# Antibody Fv design against a DUF1330 protein

The target was a DUF1330 domain-containing protein from Burkholderiales, possibly one domain of a longer chain.

Target sequence: MAAYAIGFITAHNTDWQKEYGEKMPAVFARHQGKVLAKSGAQKLEGDLQVGAMVVVVEFPTAEHAQAWYTDPEHEHLKQLRRTGADFDLILVNGI

Starting Fv: VH: QVQLQQPGAELVKPGASVKLSCKASGYTDKYAKMNWVKQRPGQGLEWIGNVFVDNGKTNYNEKFKNKATLTVDTSSSTAYMQLSSLTSDDSAFYYCVRIDKRGLFYWGQGTLVTVSA VL: EIVMTQAAPSVPVTPGESVSISCRSSKSLLSSYGEIFLNWFLQRPGQSPQLLIYRLSNRFSGVPDRFSGSGSETAFTLRTSRVEAEDVGVYYCMQNLDYPYTFGSGTKLELK

Predicted starting complex, target first:
């Protein structure tokens, strides 16, 4: 069953963005992640605070998504991103 | 709350160097950068460069690359800017500006450097 | 280098009026993560600049809600409603998307 990683990112500065943007695609590809969306979200109803950039990534299985999340190169990129962004990430199983 | 302390004034002679200090107090944010900004009296603002407070990495405006040297002493939470080979064109207010991880700007009160024979 | 342009060097205003201050950039200030790295500062007479608005529209803590920022990727507006005497000073826009960081030339808000 496919799995979907949904990330909510607010960038506070730009010092991390070049390296992160250049290297993350290879990490996605290594784990068969496919970016389906990267945009701001339009609130249609409810009180969810959605002012951040939203990223949706599809993986073949939840195990692929977990392997992506724990990848050593991804760990470096997480530390880099944390110097200048807030990030919330959830994993959702497909049907 | 971050507070930045700068000396109020420095009187220096042409051809000399001066080292301006900026001491940060309050919370610590290891991802902050200390920036420096020049303002001649009655004129606009020019960014000189910055230094990462945790590791001392610097970025310089090309205009100031041979004029200013930026350093940080993490043990005392103090950033420094050395201005070399001073001329009357260097007479200005010099502000330290701490930009924290979240992109918030905190300004010092500035140091007035006067270059006079 | 990104050039920041504030075309109006001064704006006269009567207390209680609303005012808008314009700024333009020579290049988009939109990052690849959806934030626009445009900031506004007020420098009151005899003081250092102080932050008003960061990343286009976020009001800094303690700044009155009569101040707001808006804009596109290259054209920006700072608005203040019900101008008060303490709002007098020079307003600067500034970009921190790319090095070197650059400021506009400033717009002086003056009471009539």

The site centred on the target's His12–Asp15 loop, flanked by strand residues including Ile9, Ala11 and Asp86 and helix residues including Trp16, Gln17 and Thr83. Binder residues are marked VH or VL and numbered sequentially along each chain; unmarked residues are the target's.

All structures and outcomes here were computed, and none was measured at the bench. Each mutant was compared with the best design so far, called the template.

## 1. VL S31H

Engineered into the starting Fv, VL S31H was predicted to loosen binding greatly. VL Ser31, in CDR-L1, had hydrogen-bonded to Gln17. The mutant could not be placed reliably on the target, so its contacts were unknown, though a ring may have been too bulky there. The template stood.

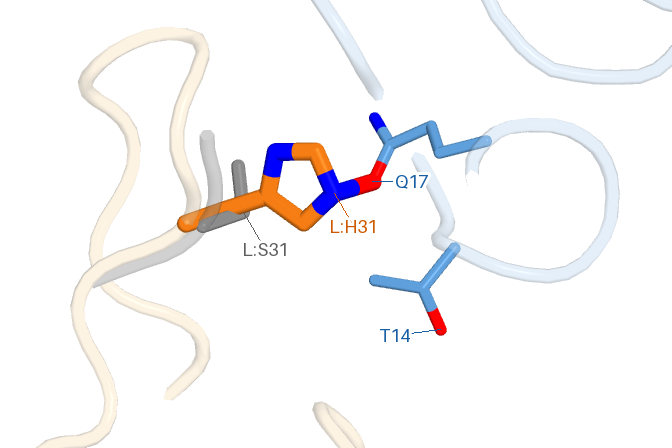
VL S31H beside Thr14 and Gln17, with the old side chain gray, the new one orange and target residues blue. Each close-up shows one of several predicted models, with close polar atoms joined by dashes; the text follows the consensus of the predictions, so the two can differ.

## 2. VH Y31W and F52M

Following VH Y31W and F52M, the Fv was expected to bind less tightly. In CDR-H1, VH Trp31 rested on Thr83 as tyrosine had. In CDR-H2, VH Phe52 had lain against Asp15, whereas the flexible methionine found no stable partner. Either change could have been responsible, and both were dropped.

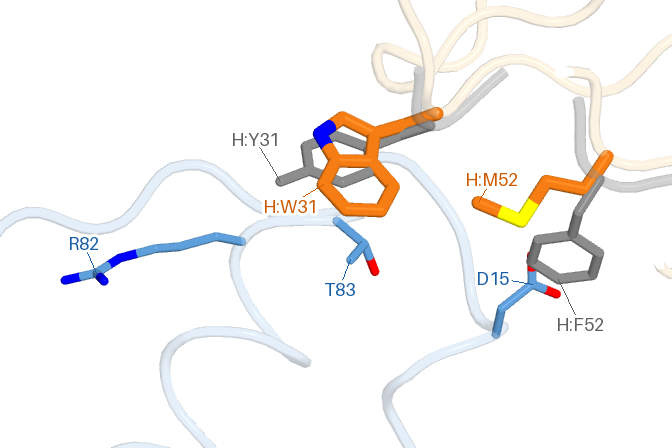
VH Y31W and F52M with Asp15, Arg82 and Thr83.

## 3. VL F37M and Y99Q

VL F37M with Y99Q counted as a loss for predicted binding. VL Phe37 had spanned Ala11 through Thr14, but methionine reached only Asn13 and Thr14. In CDR-L3, VL Gln99 kept the tyrosine's hydrogen bond to Asp15. Contacts shifted elsewhere too, and VL Ser31 lost its bond to Gln17. Poorer coverage of the loop was a plausible cause, and neither mutation was kept.

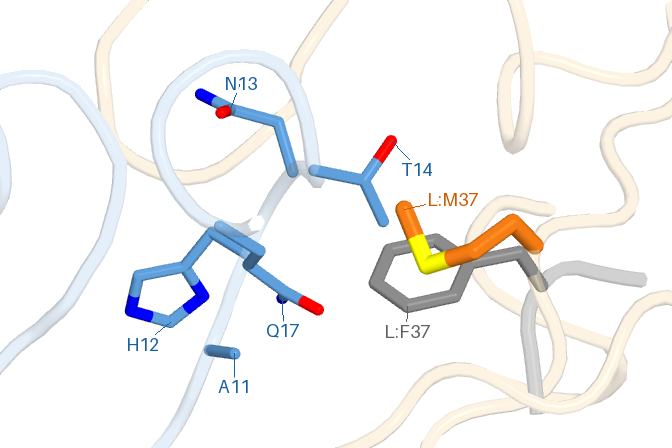
VL F37M beside Ala11, His12, Asn13 and Thr14.

## 4. VL E35Q

Introduced into the template, VL E35Q weakened modelled binding. VL Glu35 had packed against Ala11; the neutral glutamine lay against Ala52 instead, and the bond from VL Ser31 to Gln17 disappeared. This suggested a small rearrangement of CDR-L1. Glutamate stayed.

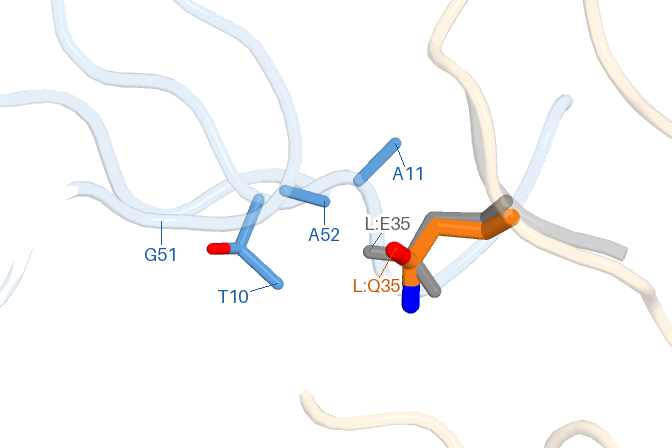
VL E35Q with Thr10, Ala11 and Ala52.

## 5. VL R55N

After VL R55N, the Fv was predicted to hold the target less tightly. VL Arg55, in CDR-L2, had both packed against His12 and hydrogen-bonded to it. Asparagine only grazed Ala11 and His12, probably because it was too short, and VL Ser31 again lost Gln17. Arginine was retained.

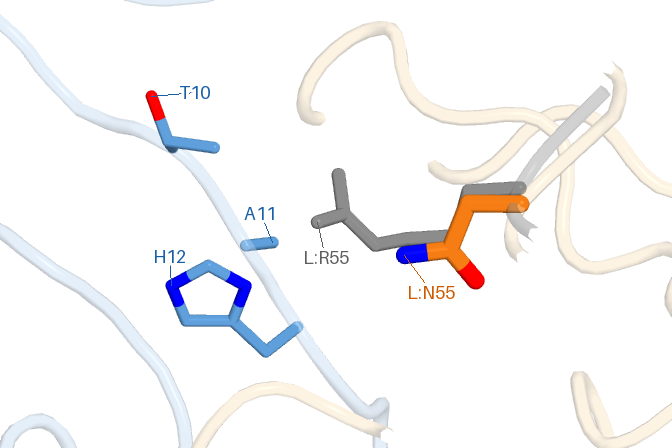
VL R55N with Thr10, Ala11 and His12.

## 6. VL Y33D, E35W and F37E

Together, VL Y33D, E35W and F37E were a heavy loss for predicted binding. VL Tyr33 had contacted Ile9, Trp16, Gln17 and Lys38, while VL Glu35 and Phe37 covered Ala11 and the adjoining loop. No dependable binding mode emerged for the mutant. Replacing two packing rings with acids, which are costly to bury, may have removed the core of the interface, though the added tryptophan could also have interfered. All were discarded.

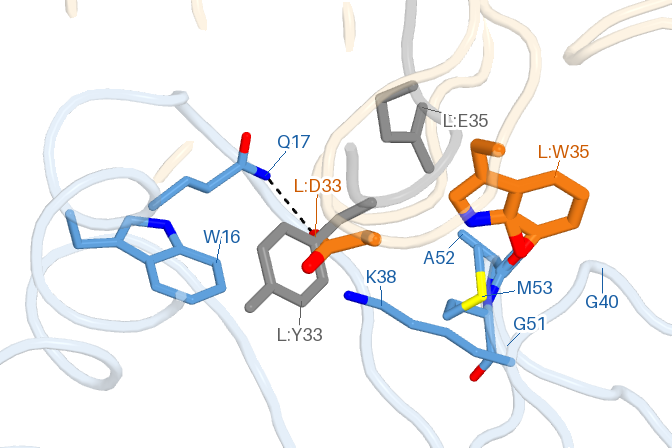
VL Y33D and E35W with Trp16, Gln17, Lys38, Ala52 and Met53.

## 7. VH Y31H

Built into the template, VH Y31H tightened predicted binding. The smaller ring sat on Thr83 just as tyrosine had. Elsewhere, VH Lys101 gained a backbone hydrogen bond to Asn13, and VL Tyr99 lost its bond to Asp15. This exchange did not clearly explain the gain. The mutant became the template.

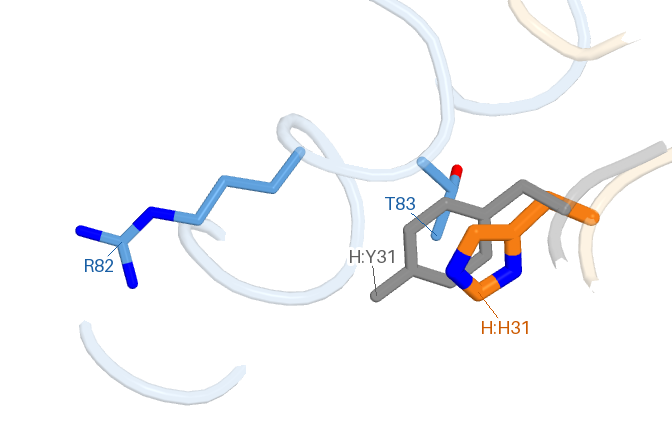
VH Y31H beside Arg82 and Thr83.

## 8. VH R102K and VL L97F

Following VH R102K and VL L97F, the Fv was expected to bind more tightly. VH Arg102, in CDR-H3, had formed a salt bridge with Asp86 in the starting design but only packed against His12 in the template. Lysine kept that packing, restored the bridge and added a backbone hydrogen bond to His12.

VL Phe97 preserved the leucine's backbone bond to Thr14. VL Tyr99 regained Asp15, while VH Lys101 released Asn13. The charge pair offered a likely explanation, but the mutations were not tested separately. Both were carried forward.

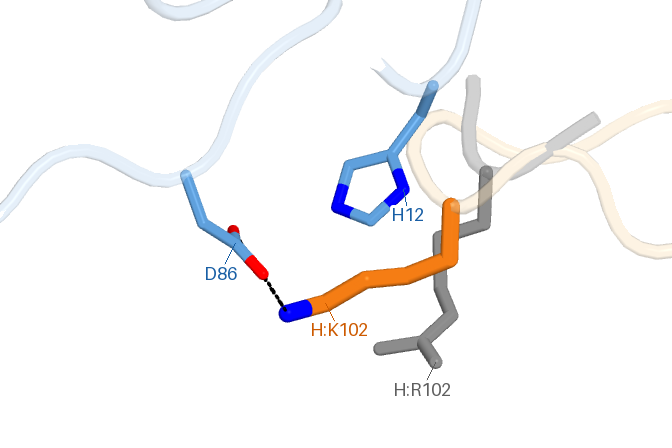
VH R102K with His12 and Asp86.

## 9. VL E35Q

On this template, VL E35Q came out as a loss for computed binding. Glutamate and glutamine both packed against Ala11 and Ala52, and VL Tyr33 even gained a contact with Met53. The contacts therefore did not account for the decline. The template was unchanged.

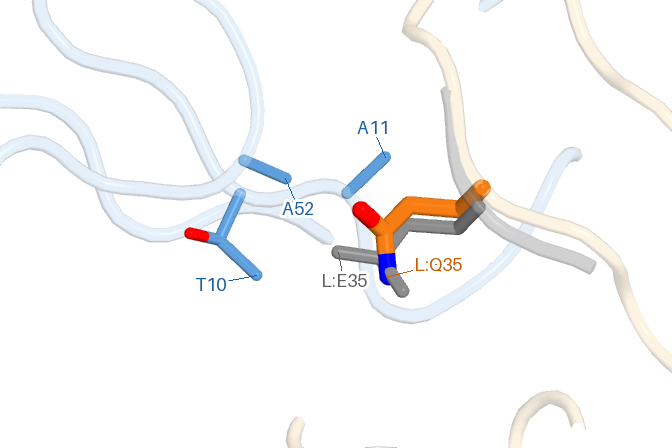
VL E35Q beside Thr10, Ala11 and Ala52.

## 10. VL F37S and R55M

Engineered into the template, VL F37S and R55M sharply loosened predicted binding. VL Ser37 merely brushed Thr14, where phenylalanine had covered the loop. VL Met55 scarcely reached His12 and could not replace the arginine's hydrogen bond.

VH Lys102 and VL Tyr99 also lost hydrogen bonds, and new contacts from VH Lys101 to Asn13, Arg82 and Thr83 apparently did not compensate. The loop seemed to need both size and polar bonding from its partners. Neither mutation was kept.

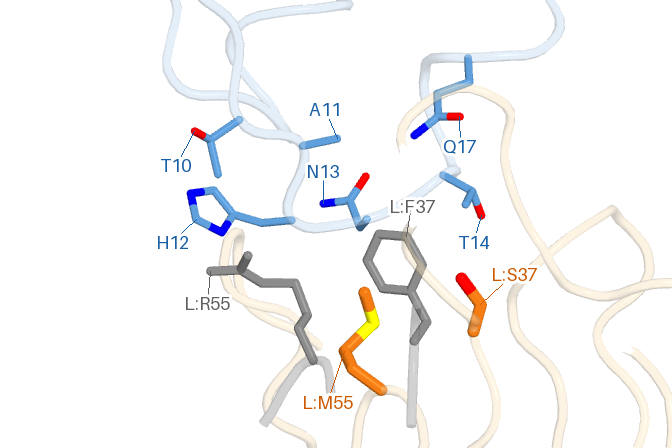
VL F37S and R55M with Ala11, His12, Asn13 and Thr14.

## 11. VL S31D, G34L and E35Q

With VL S31D, G34L and E35Q, the Fv was predicted to bind more tightly. VL Asp31 kept the hydrogen bond to Gln17 and also packed against it. VL Gly34 had only skimmed Ala52 and Met53, whereas leucine supplied a nonpolar side chain that lay against Ser39 and Met53. VL Gln35 stayed on Ala11 and Ala52, and VL Tyr33 traded Lys38 for Ala11.

Because VL E35Q had twice been unfavorable alone, the benefit probably came from one or both of its companions. All three entered the template.

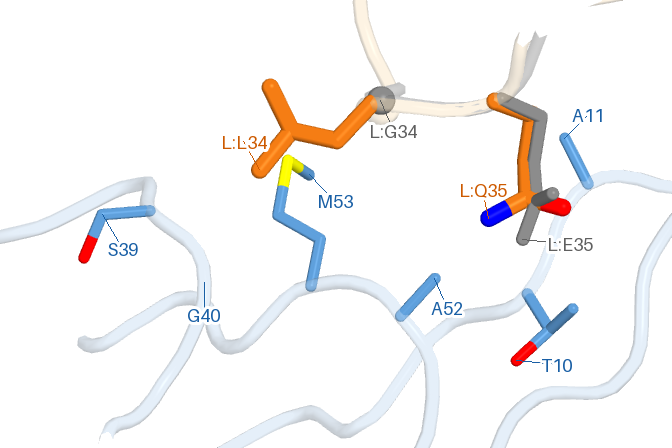
VL E35Q and G34L with Ala11, Ser39, Ala52 and Met53.

## 12. VH D54E

VH D54E was neutral for predicted binding. Neither acid at this CDR-H2 position made a lasting contact with the target, so the extra length presumably mattered little. VH Lys33 stopped packing against Asp15 without evident cost. Aspartate stayed.

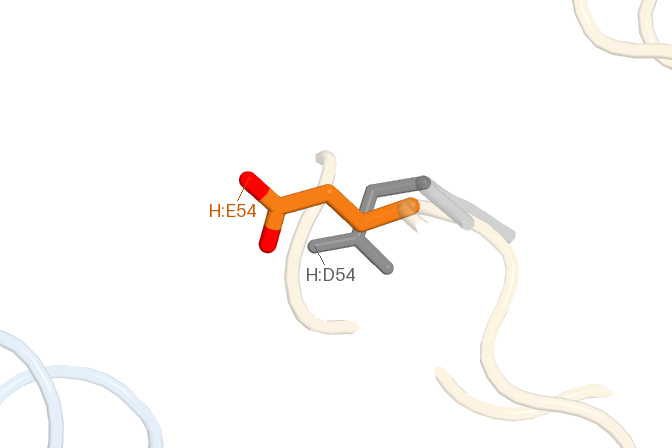
VH D54E, with no target residue near enough to be drawn.

## 13. VH F52Y

Placed in the template, VH F52Y preserved modelled binding. The phenylalanine's packing against Asp15 gave way to a tyrosine hydrogen bond, and VH Lys33 lost its packing on the same residue. The gain and losses may have cancelled, and the mutation was not adopted.

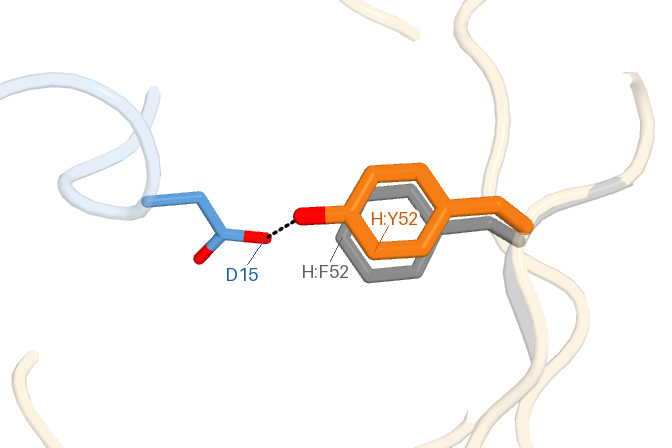
VH F52Y beside Asp15.

## 14. VH F52Y with VL S32N and Y99K

Following VH F52Y with VL S32N and Y99K, the Fv was expected to bind about as tightly as the template. VH Tyr52 hardly contacted Asp15 this time, while VL Lys99 replaced a hydrogen bond to it with a salt bridge. VL Asn32, like serine, made only glancing contact with Gln17, Lys38 and Met53. Asp15 appeared to accept several kinds of partner. The template stood.

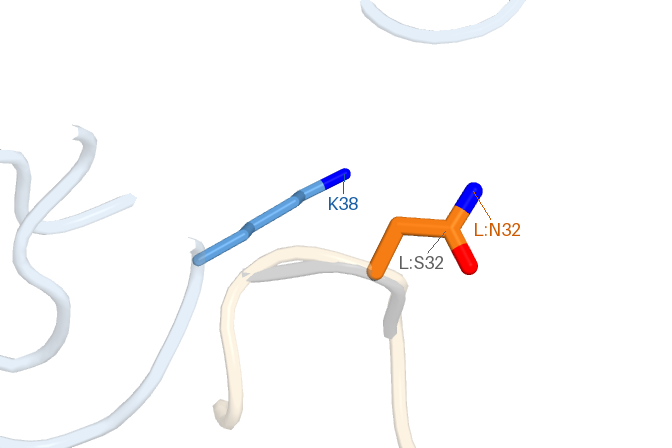
VL S32N beside Lys38.

## 15. VL D31K, L34I and F97Q

The combination of VL D31K, L34I and F97Q was a large loss for predicted binding. VL Lys31, longer and opposite in charge to aspartate, lost Gln17. VL Gln97 barely met Thr14, where phenylalanine had both packed and formed a backbone hydrogen bond. VL Ile34 kept the leucine's contacts with Ser39 and Met53, making it the least likely cause. VL Tyr33 also lost Ala11, and VL Gln35 lost Ala52. None was kept.

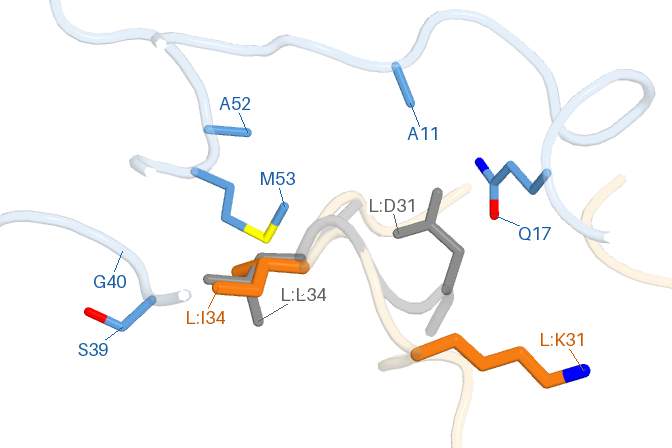
VL L34I and D31K with Gln17, Ser39, Ala52 and Met53.

## The final design

Mutant 11 was the best overall, carrying VH Y31H and R102K with VL S31D, G34L, E35Q and L97F. Its interface was modelled with confidence, and its predicted binding was far better than that of the starting Fv.

Final Fv: VH: QVQLQQPGAELVKPGASVKLSCKASGYTDKHAKMNWVKQRPGQGLEWIGNVFVDNGKTNYNEKFKNKATLTVDTSSSTAYMQLSSLTSDDSAFYYCVRIDKKGLFYWGQGTLVTVSA VL: EIVMTQAAPSVPVTPGESVSISCRSSKSLLDSYLQIFLNWFLQRPGQSPQLLIYRLSNRFSGVPDRFSGSGSETAFTLRTSRVEAEDVGVYYCMQNFDYPYTFGSGTKLELK

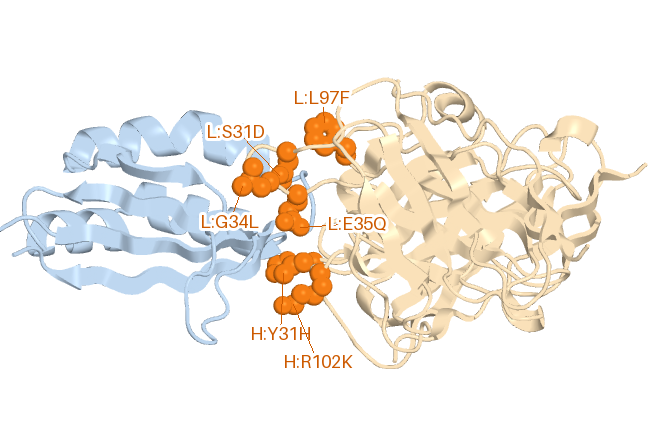
The final complex, with the target pale blue, the binder pale orange and side chains that differ from the start as orange spheres.

## What the target wanted

The predictions favored an interface built largely on CDR-L1: aromatic rings at VL 33, against Ile9, Ala11, Trp16, Gln17 and Met53, and at VL 37, across Ala11 through Thr14. The best design paired these with a short hydrogen-bonding residue at VL 31 for Gln17 and leucine at VL 34 for Ser39 and Met53.

Around the loop, they favored arginine at VL 55 for His12, lysine at VH 102 for Asp86 and a bulky nonpolar residue at VL 97 beside Thr14. Asp15 was served by VH Lys33, a ring at VH 52 and a hydrogen-bond donor at VL 99. Histidine was preferred at VH 31, over Thr83.

The changes to avoid, by these predictions, were histidine at VL 31, shortening VL Arg55 and making VL E35Q alone. Mutants that removed the CDR-L1 rings, or combined lysine at VL 31 with glutamine at VL 97, also fared poorly, although those mutations were only tested in groups.